Interviewer: The target is a bacterial Cro/CI family transcriptional regulator: MPIAVKLGVMMAERNVKSKDLAAYIGITEANLSLLKQGKVKGVRFETLEKICEFLDCEPGDILRIDRRGSSEQTD

The starting antibody Fv, numbered sequentially along each chain, is: VH: EVQLVESGGGLVKPGGSLKLSCAASGFTSIYGYLSWVRQTPEKRLEWVATIHLISDRTYYPDSVKGRFTISRDNAKNSLYLQMSSLRSEDTAMYYCARLDFDPEKKRWETYWGQGTSVTVSS VL: EIVLTQSPALMAASPGEKVTITCSVSLSVDSNFLFWYQQKSETSPKPWIYGASILVSGVPVRFSGSGSGTSYSLTISSMEAEDAATYYCQQAYFHLWTFGGGTKLEIK

Computed backbone of the complex, before any changes:
Amino acid sequence: MPIAVKLGVMMAERNVKSKDLAAYIGITEANLSLLKQGKVKGVRFETLEKICEFLDCEPGDILRIDRRGSSEQTD
Amino acid sequence: EVQLVESGGGLVKPGGSLKLSCAASGFTSIYGYLSWVRQTPEKRLEWVATIHLISDRTYYPDSVKGRFTISRDNAKNSLYLQMSSLRSEDTAMYYCARLDFDPEKKRWETYWGQGTSVTVSS
Amino acid sequence: EIVLTQSPALMAASPGEKVTITCSVSLSVDSNFLFWYQQKSETSPKPWIYGASILVSGVPVRFSGSGSGTSYSLTISSMEAEDAATYYCQQAYFHLWTFGGGTKLEIK
């Protein structure tokens, strides 16, 4: 079962700009885009901690097991 | 120009209630925290309540949990503190404070109002 | 629970003396959320230093801040009469706002 990354959905729901989050956590917008798409092999605990502090959420709100096979949206 | 202006303080008897207000203006950031902080007659600064600007979740220390409620009205740019079951140890100057992340400067900045006085005595 | 301990609680300095005020933190904190305030009689606390080391606009350059983890300090390179005030440190990581007990600095 793949790890589904829900960061992009959460950012959109909470009106958080990619530029601003990238500035906060100290990565490029390009690298943040890869993380939002789940196109990374991992994420540092330090990066997860900063994201969770900024969004006021838990790591499990961002990283989920997709037991139905796919997390993609067709829009 | 950034401003925070508190109001609603006064004299109240033990067991009573009081609602504080804070009017905010001039803020452009939507990232951070709005809080109430009080300063006791002994000059100790004590955190009282926080609302996270992104999640709208609220947080309290044990000393006021269950007695105080922080809330805000975004349409009015206002922060509130509803206080109940007041005790003499709640006597303090109450400050509205804000902690903002500035994405251009890549840092956290704080802002404080001038305070409103609350006295709880018989 | 995070506790901030300021030292000393009270001190006096002559004009021109170097002043150092410390803030010890019971658990390591992110220095980006470590702040210093100056408070004079009958006024609100004024932001003085952001992120442990960045002077707020208008703060005289004789002030500096340093530290990381569990140990932070505020330094005045050369004391002036207008620096007499009470100084507070604060941390604010993960919605937990904690303040030091304050250091009252007087001019001799």

Designer: Every structure and binding outcome here is computed, not measured.

Interviewer: Does VH I54L with VL F94W damage binding?

Designer: It doesn't; predicted binding improves, and this becomes the parent. In CDR-H2, leucine keeps the hydrophobic contacts with target V16, F54 and L55 but leaves R14. In CDR-L3, tryptophan covers target E49, C52 and E53, as phenylalanine did. Either may fit better, but the contacts don't settle it.

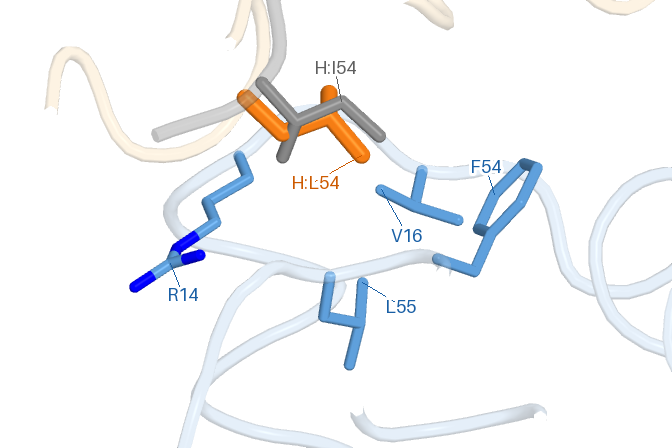
VH I54L beside target R14, V16, F54 and L55, with old side chains gray, new ones orange and target residues blue. These views use one predicted model apiece and draw its polar contacts as dashes; only those that persist from model to model count as bonds in the text.

Interviewer: Relative to the parent, is VH Y31W with VL W94L tighter or looser?

Designer: Far looser, by prediction, with no reliable pose. In the parent's CDR-H1, VH Y31 rests against target V16, D20 and F54 and hydrogen-bonds to D20 and the K17 backbone. Tryptophan may not reproduce that, while leucine offers less surface at VL 94.

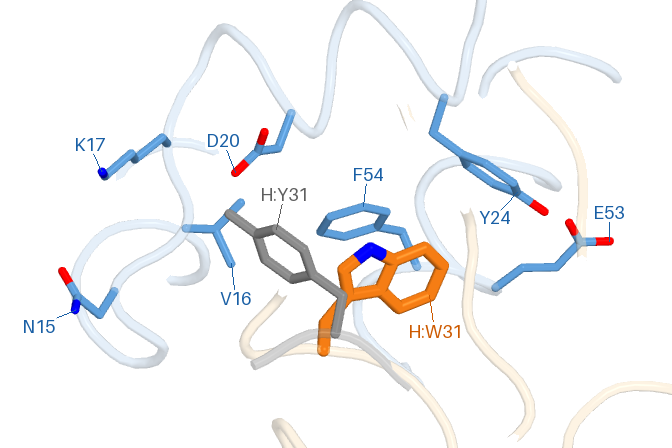
VH Y31W with target V16, K17, D20 and F54.

Interviewer: Is VH Y31L/L54F with VL W94F an improvement?

Designer: No, it's a large predicted step backward. VH L31 forms neither hydrogen bond and touches only target F54. VH F54 trades the hydrophobic patch for target R14 and N15, and VL F94 retains only target E53. All three positions lose ground.

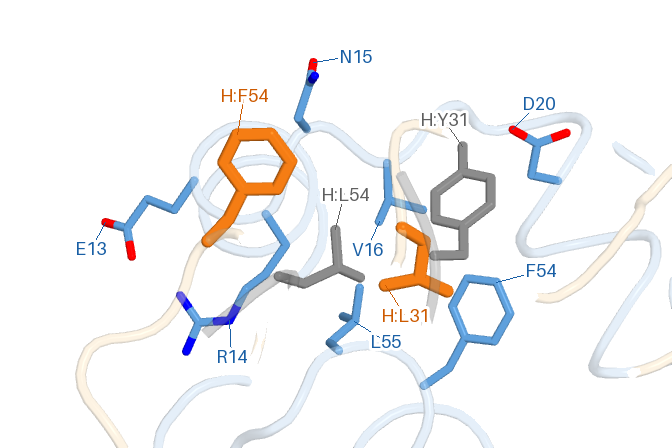
VH Y31L/L54F with target R14, N15, V16, D20, F54 and L55.

Interviewer: Does VH Y31T/S55Y impair binding?

Designer: Yes, severely in the prediction, and the pose is uncertain. Threonine is probably too short to replace the tyrosine's bonds. In CDR-H2, VH S55 hydrogen-bonds to target D56, and a bulky ring may not fit there.

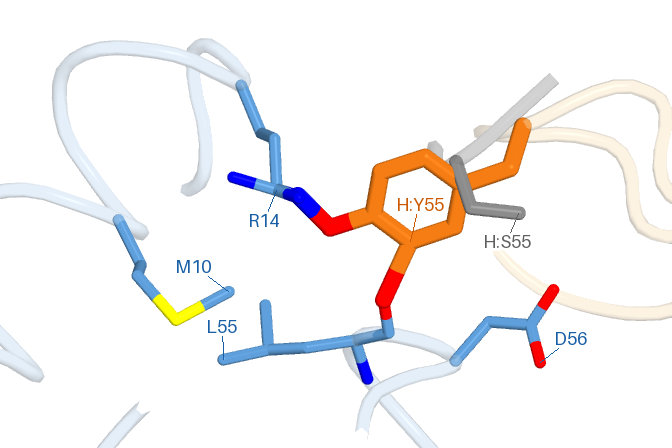
VH S55Y near target R14, L55 and D56.

Interviewer: Does VH Y33K/H52T/R57Y improve recognition?

Designer: No, predicted recognition worsens sharply. In CDR-H1, lysine turns a hydrogen bond with target E53 into a salt bridge. But in CDR-H2, threonine swaps histidine's bond to the target F54 backbone for one to D56, and tyrosine loses arginine's bond to the D56 backbone. VH Y59 also releases target D56, so I suspect the rearranged CDR-H2.

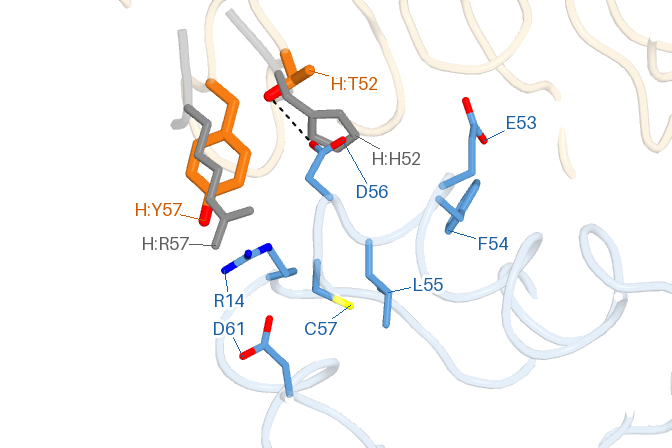
VH H52T/R57Y around target F54, L55 and D56.

Interviewer: Is binding gained or reduced with VH H52S/W108L?

Designer: Reduced, in the model. Serine bonds to target D56 instead of the F54 backbone, much as threonine did. In CDR-H3, leucine only grazes target Y24, where tryptophan lay against both Y24 and F54. Either loss could be responsible.

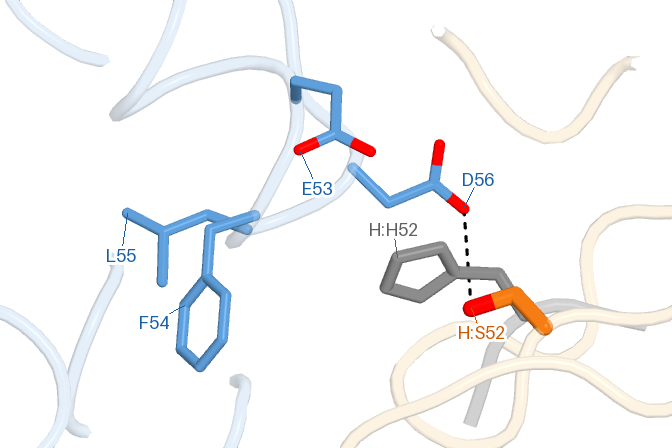
VH H52S beside target F54, L55 and D56.

Interviewer: Does VH Y31F/R57I damage binding?

Designer: It does; predicted binding suffers badly, and no dependable pose emerges. Phenylalanine keeps the ring but lacks the hydroxyl, while isoleucine's side chain can't replace arginine's bond to the target D56 backbone. Polar groups seem important, though I can't apportion the loss.

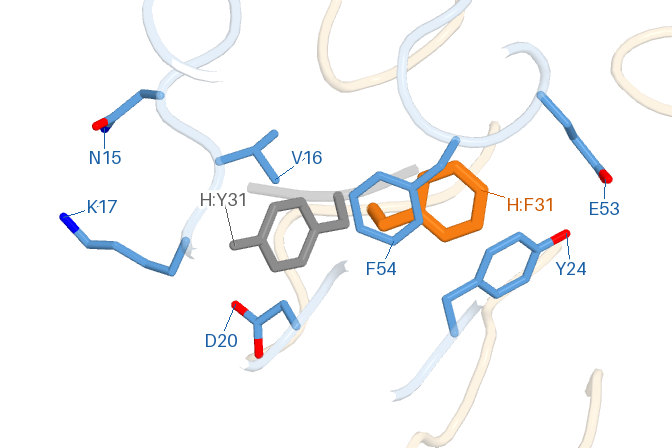
VH Y31F with target V16, K17, D20 and F54.

Interviewer: Is VH S55R/F101W tighter or looser than the parent?

Designer: It's predicted to be much looser. Arginine bonds to the target D56 backbone but brings positive charge close to target R14, a likely repulsion. VH H52 also loses its backbone bond to target F54. In CDR-H3, tryptophan keeps phenylalanine's contacts with target Y24 and F54, so the arginine looks more suspect.

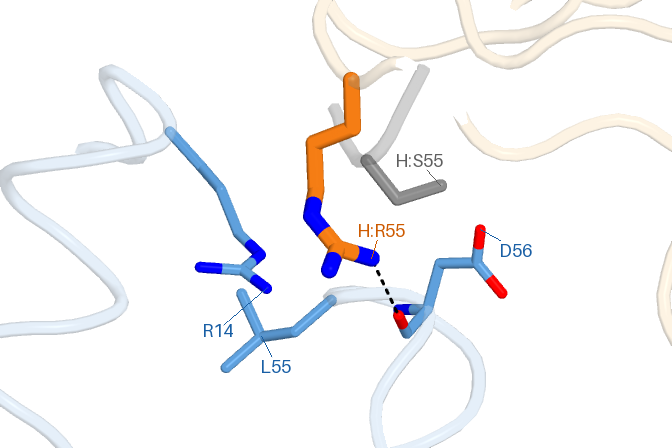
VH S55R near target R14, L55 and D56.

Interviewer: Is VH S55I/F101G an improvement?

Designer: No, the model puts it far behind and can't place it with confidence. Isoleucine has no hydroxyl for target D56, and glycine removes the ring that met target Y24 and F54. Both plausibly hurt.

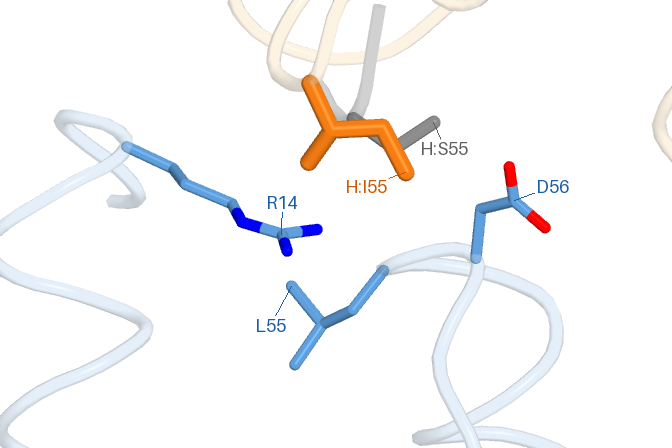
VH S55I, laid onto the parent's pose, with target R14, L55 and D56.

Interviewer: Does VH Y33K with VL F33H impair binding?

Designer: No, it improves predicted binding and becomes the parent. The lysine again forms a salt bridge with target E53, this time with CDR-H2 unedited. In CDR-L1, histidine contacts target Y24 where phenylalanine touched E53, and the VL W94 backbone gains a bond to target E53. Charge pairing probably helps, though the edits share the credit.

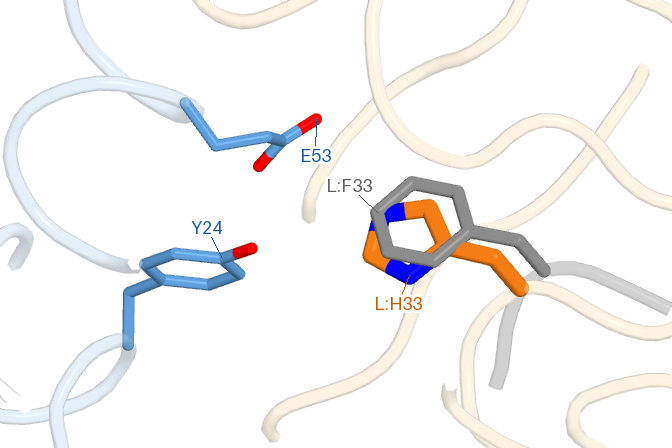
VL F33H with target Y24 and E53.

Interviewer: Does VH Y31V/L54W improve recognition?

Designer: No, computed recognition is much worse. Valine keeps only target F54 and neither of the tyrosine's hydrogen bonds. Tryptophan touches just target R14, abandoning V16, F54 and L55. Phenylalanine left that patch too, suggesting it can't accommodate an aromatic ring.

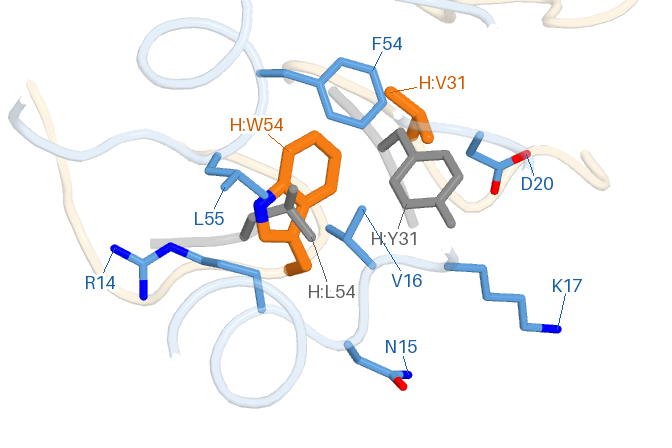
VH Y31V/L54W with target R14, V16, K17, D20, F54 and L55.

Interviewer: Is binding gained or reduced with VH Y59N/F101V and VL Y93R?

Designer: The prediction is reduced binding. In CDR-L3, arginine replaces tyrosine's bond to target E49 with salt bridges to E49 and E53, but VH K33 loses its own bridge, perhaps through competition. In CDR-H2, asparagine gives up tyrosine's bond and packing with target D56. The smaller valine still reaches target Y24 and F54.

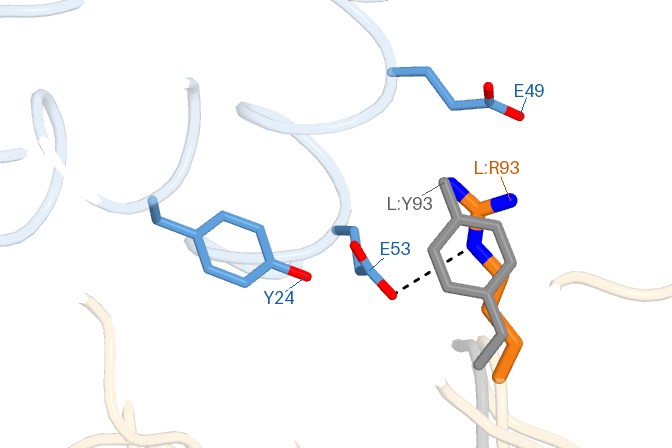
VL Y93R with target Y24, E49 and E53.

Interviewer: Does VH K33Y/L54I with VL W94F damage binding?

Designer: It does; modelled binding suffers. These edits restore three starting residues. Tyrosine scarcely meets target E53, so the salt bridge goes, and isoleucine loses target L55. Phenylalanine picks up target E49 but loses C52 and the backbone bond to E53. That supports the parent's three residues as a group.

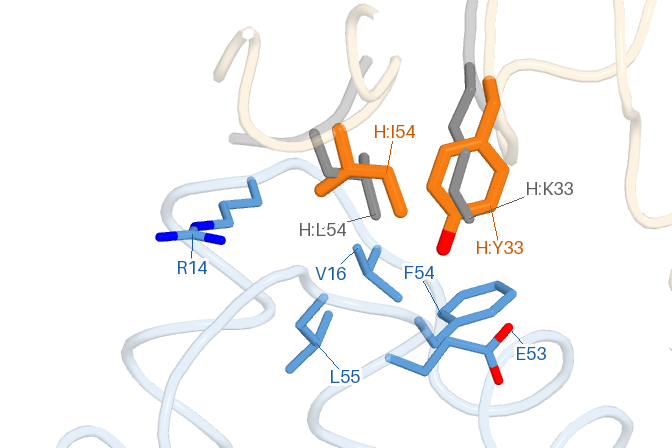
VH K33Y/L54I with target R14, V16, E53, F54 and L55.

Interviewer: Is VH I30N/W108N/E109M tighter or looser than the parent?

Designer: Tighter, by prediction, so it becomes the parent. In CDR-H1, VH N30 drops isoleucine's contact with target N15. In CDR-H3, VH N108 only brushes target Y24, giving up tryptophan's packing, and VH 109 has no lasting contact before or after. Those contacts don't explain the gain. It may be indirect, since VH F101 now reaches target A23 and VL H33 hydrogen-bonds to target Y24.

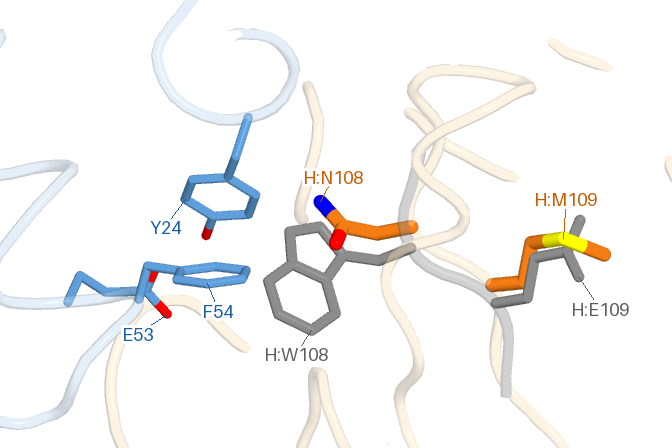
VH W108N/E109M near target Y24, E53 and F54.

Interviewer: Is VH P103L/N108G an improvement?

Designer: No, it's a predicted step backward. Leucine touches target D20 as proline did, and glycine loses only a marginal contact with target Y24. However, VH F101 slips off target A23 and F54, and VH K106 leaves A23. Removing proline and adding glycine may make CDR-H3 too flexible.

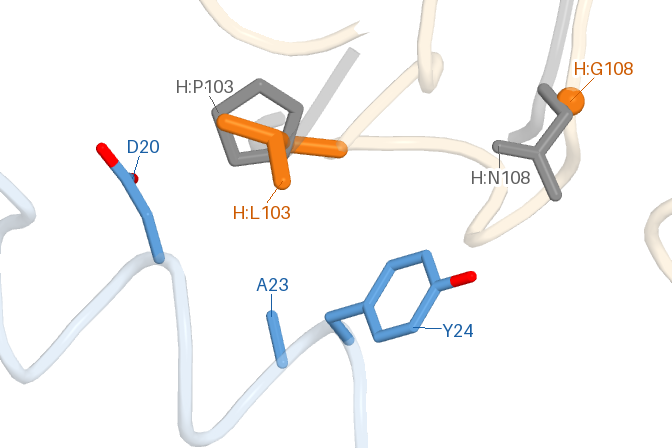
VH P103L/N108G with target D20, A23 and Y24.

Interviewer: Does VH L54T/F101P impair binding?

Designer: Yes, predicted binding is heavily impaired. Threonine touches target R14 and L55 and bonds to the F54 backbone, but loses leucine's packing on V16 and F54, while VH H52 loses its own bond to that backbone. Proline keeps target Y24 and F54 but not A23. Extra polarity apparently doesn't compensate for lost packing.

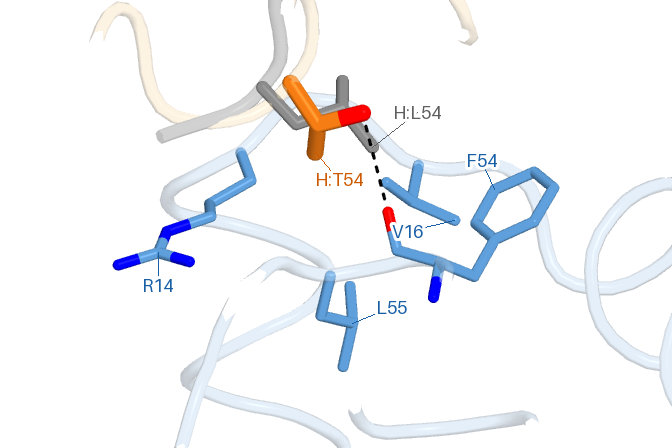
VH L54T with target R14, V16, F54 and L55.

Interviewer: Which design comes out best overall?

Designer: The one carrying VH I30N/Y33K/I54L/W108N/E109M and VL F33H/F94W. It has a confidently modelled interface and is predicted to bind far better than the start: VH: EVQLVESGGGLVKPGGSLKLSCAASGFTSNYGKLSWVRQTPEKRLEWVATIHLLSDRTYYPDSVKGRFTISRDNAKNSLYLQMSSLRSEDTAMYYCARLDFDPEKKRNMTYWGQGTSVTVSS VL: EIVLTQSPALMAASPGEKVTITCSVSLSVDSNHLFWYQQKSETSPKPWIYGASILVSGVPVRFSGSGSGTSYSLTISSMEAEDAATYYCQQAYWHLWTFGGGTKLEIK

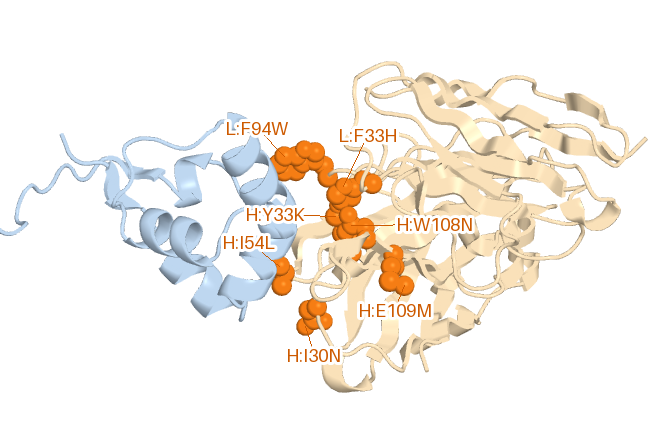
The whole final complex, with the target pale blue, the binder pale orange and side chains that differ from the start as orange spheres.

Interviewer: What does this target want from a binder?

Designer: The predictions favor hydrophobic cover around target F54, bordered by well-placed polar partners, though edits always came in groups. That means tyrosine at VH 31, packing while bonding to target D20 and the K17 backbone, leucine at VH 54 against target V16, F54 and L55, and phenylalanine at VH 101 against target A23, Y24 and F54.

Around target D56, they favor keeping the hydrogen-bonding set of VH H52, S55, R57 and Y59. Target E49 and E53 suit lysine at VH 33, tyrosine at VL 93 and tryptophan at VL 94, while Y24 suits histidine at VL 33. A large ring at VH 108 appears dispensable.

They disfavor replacing VH Y31, aromatic or small polar residues at VH 54, and bulk at VH 55, including positive charge near target R14. Loosening CDR-H3 and setting two positive side chains in competition for target E53 also look costly.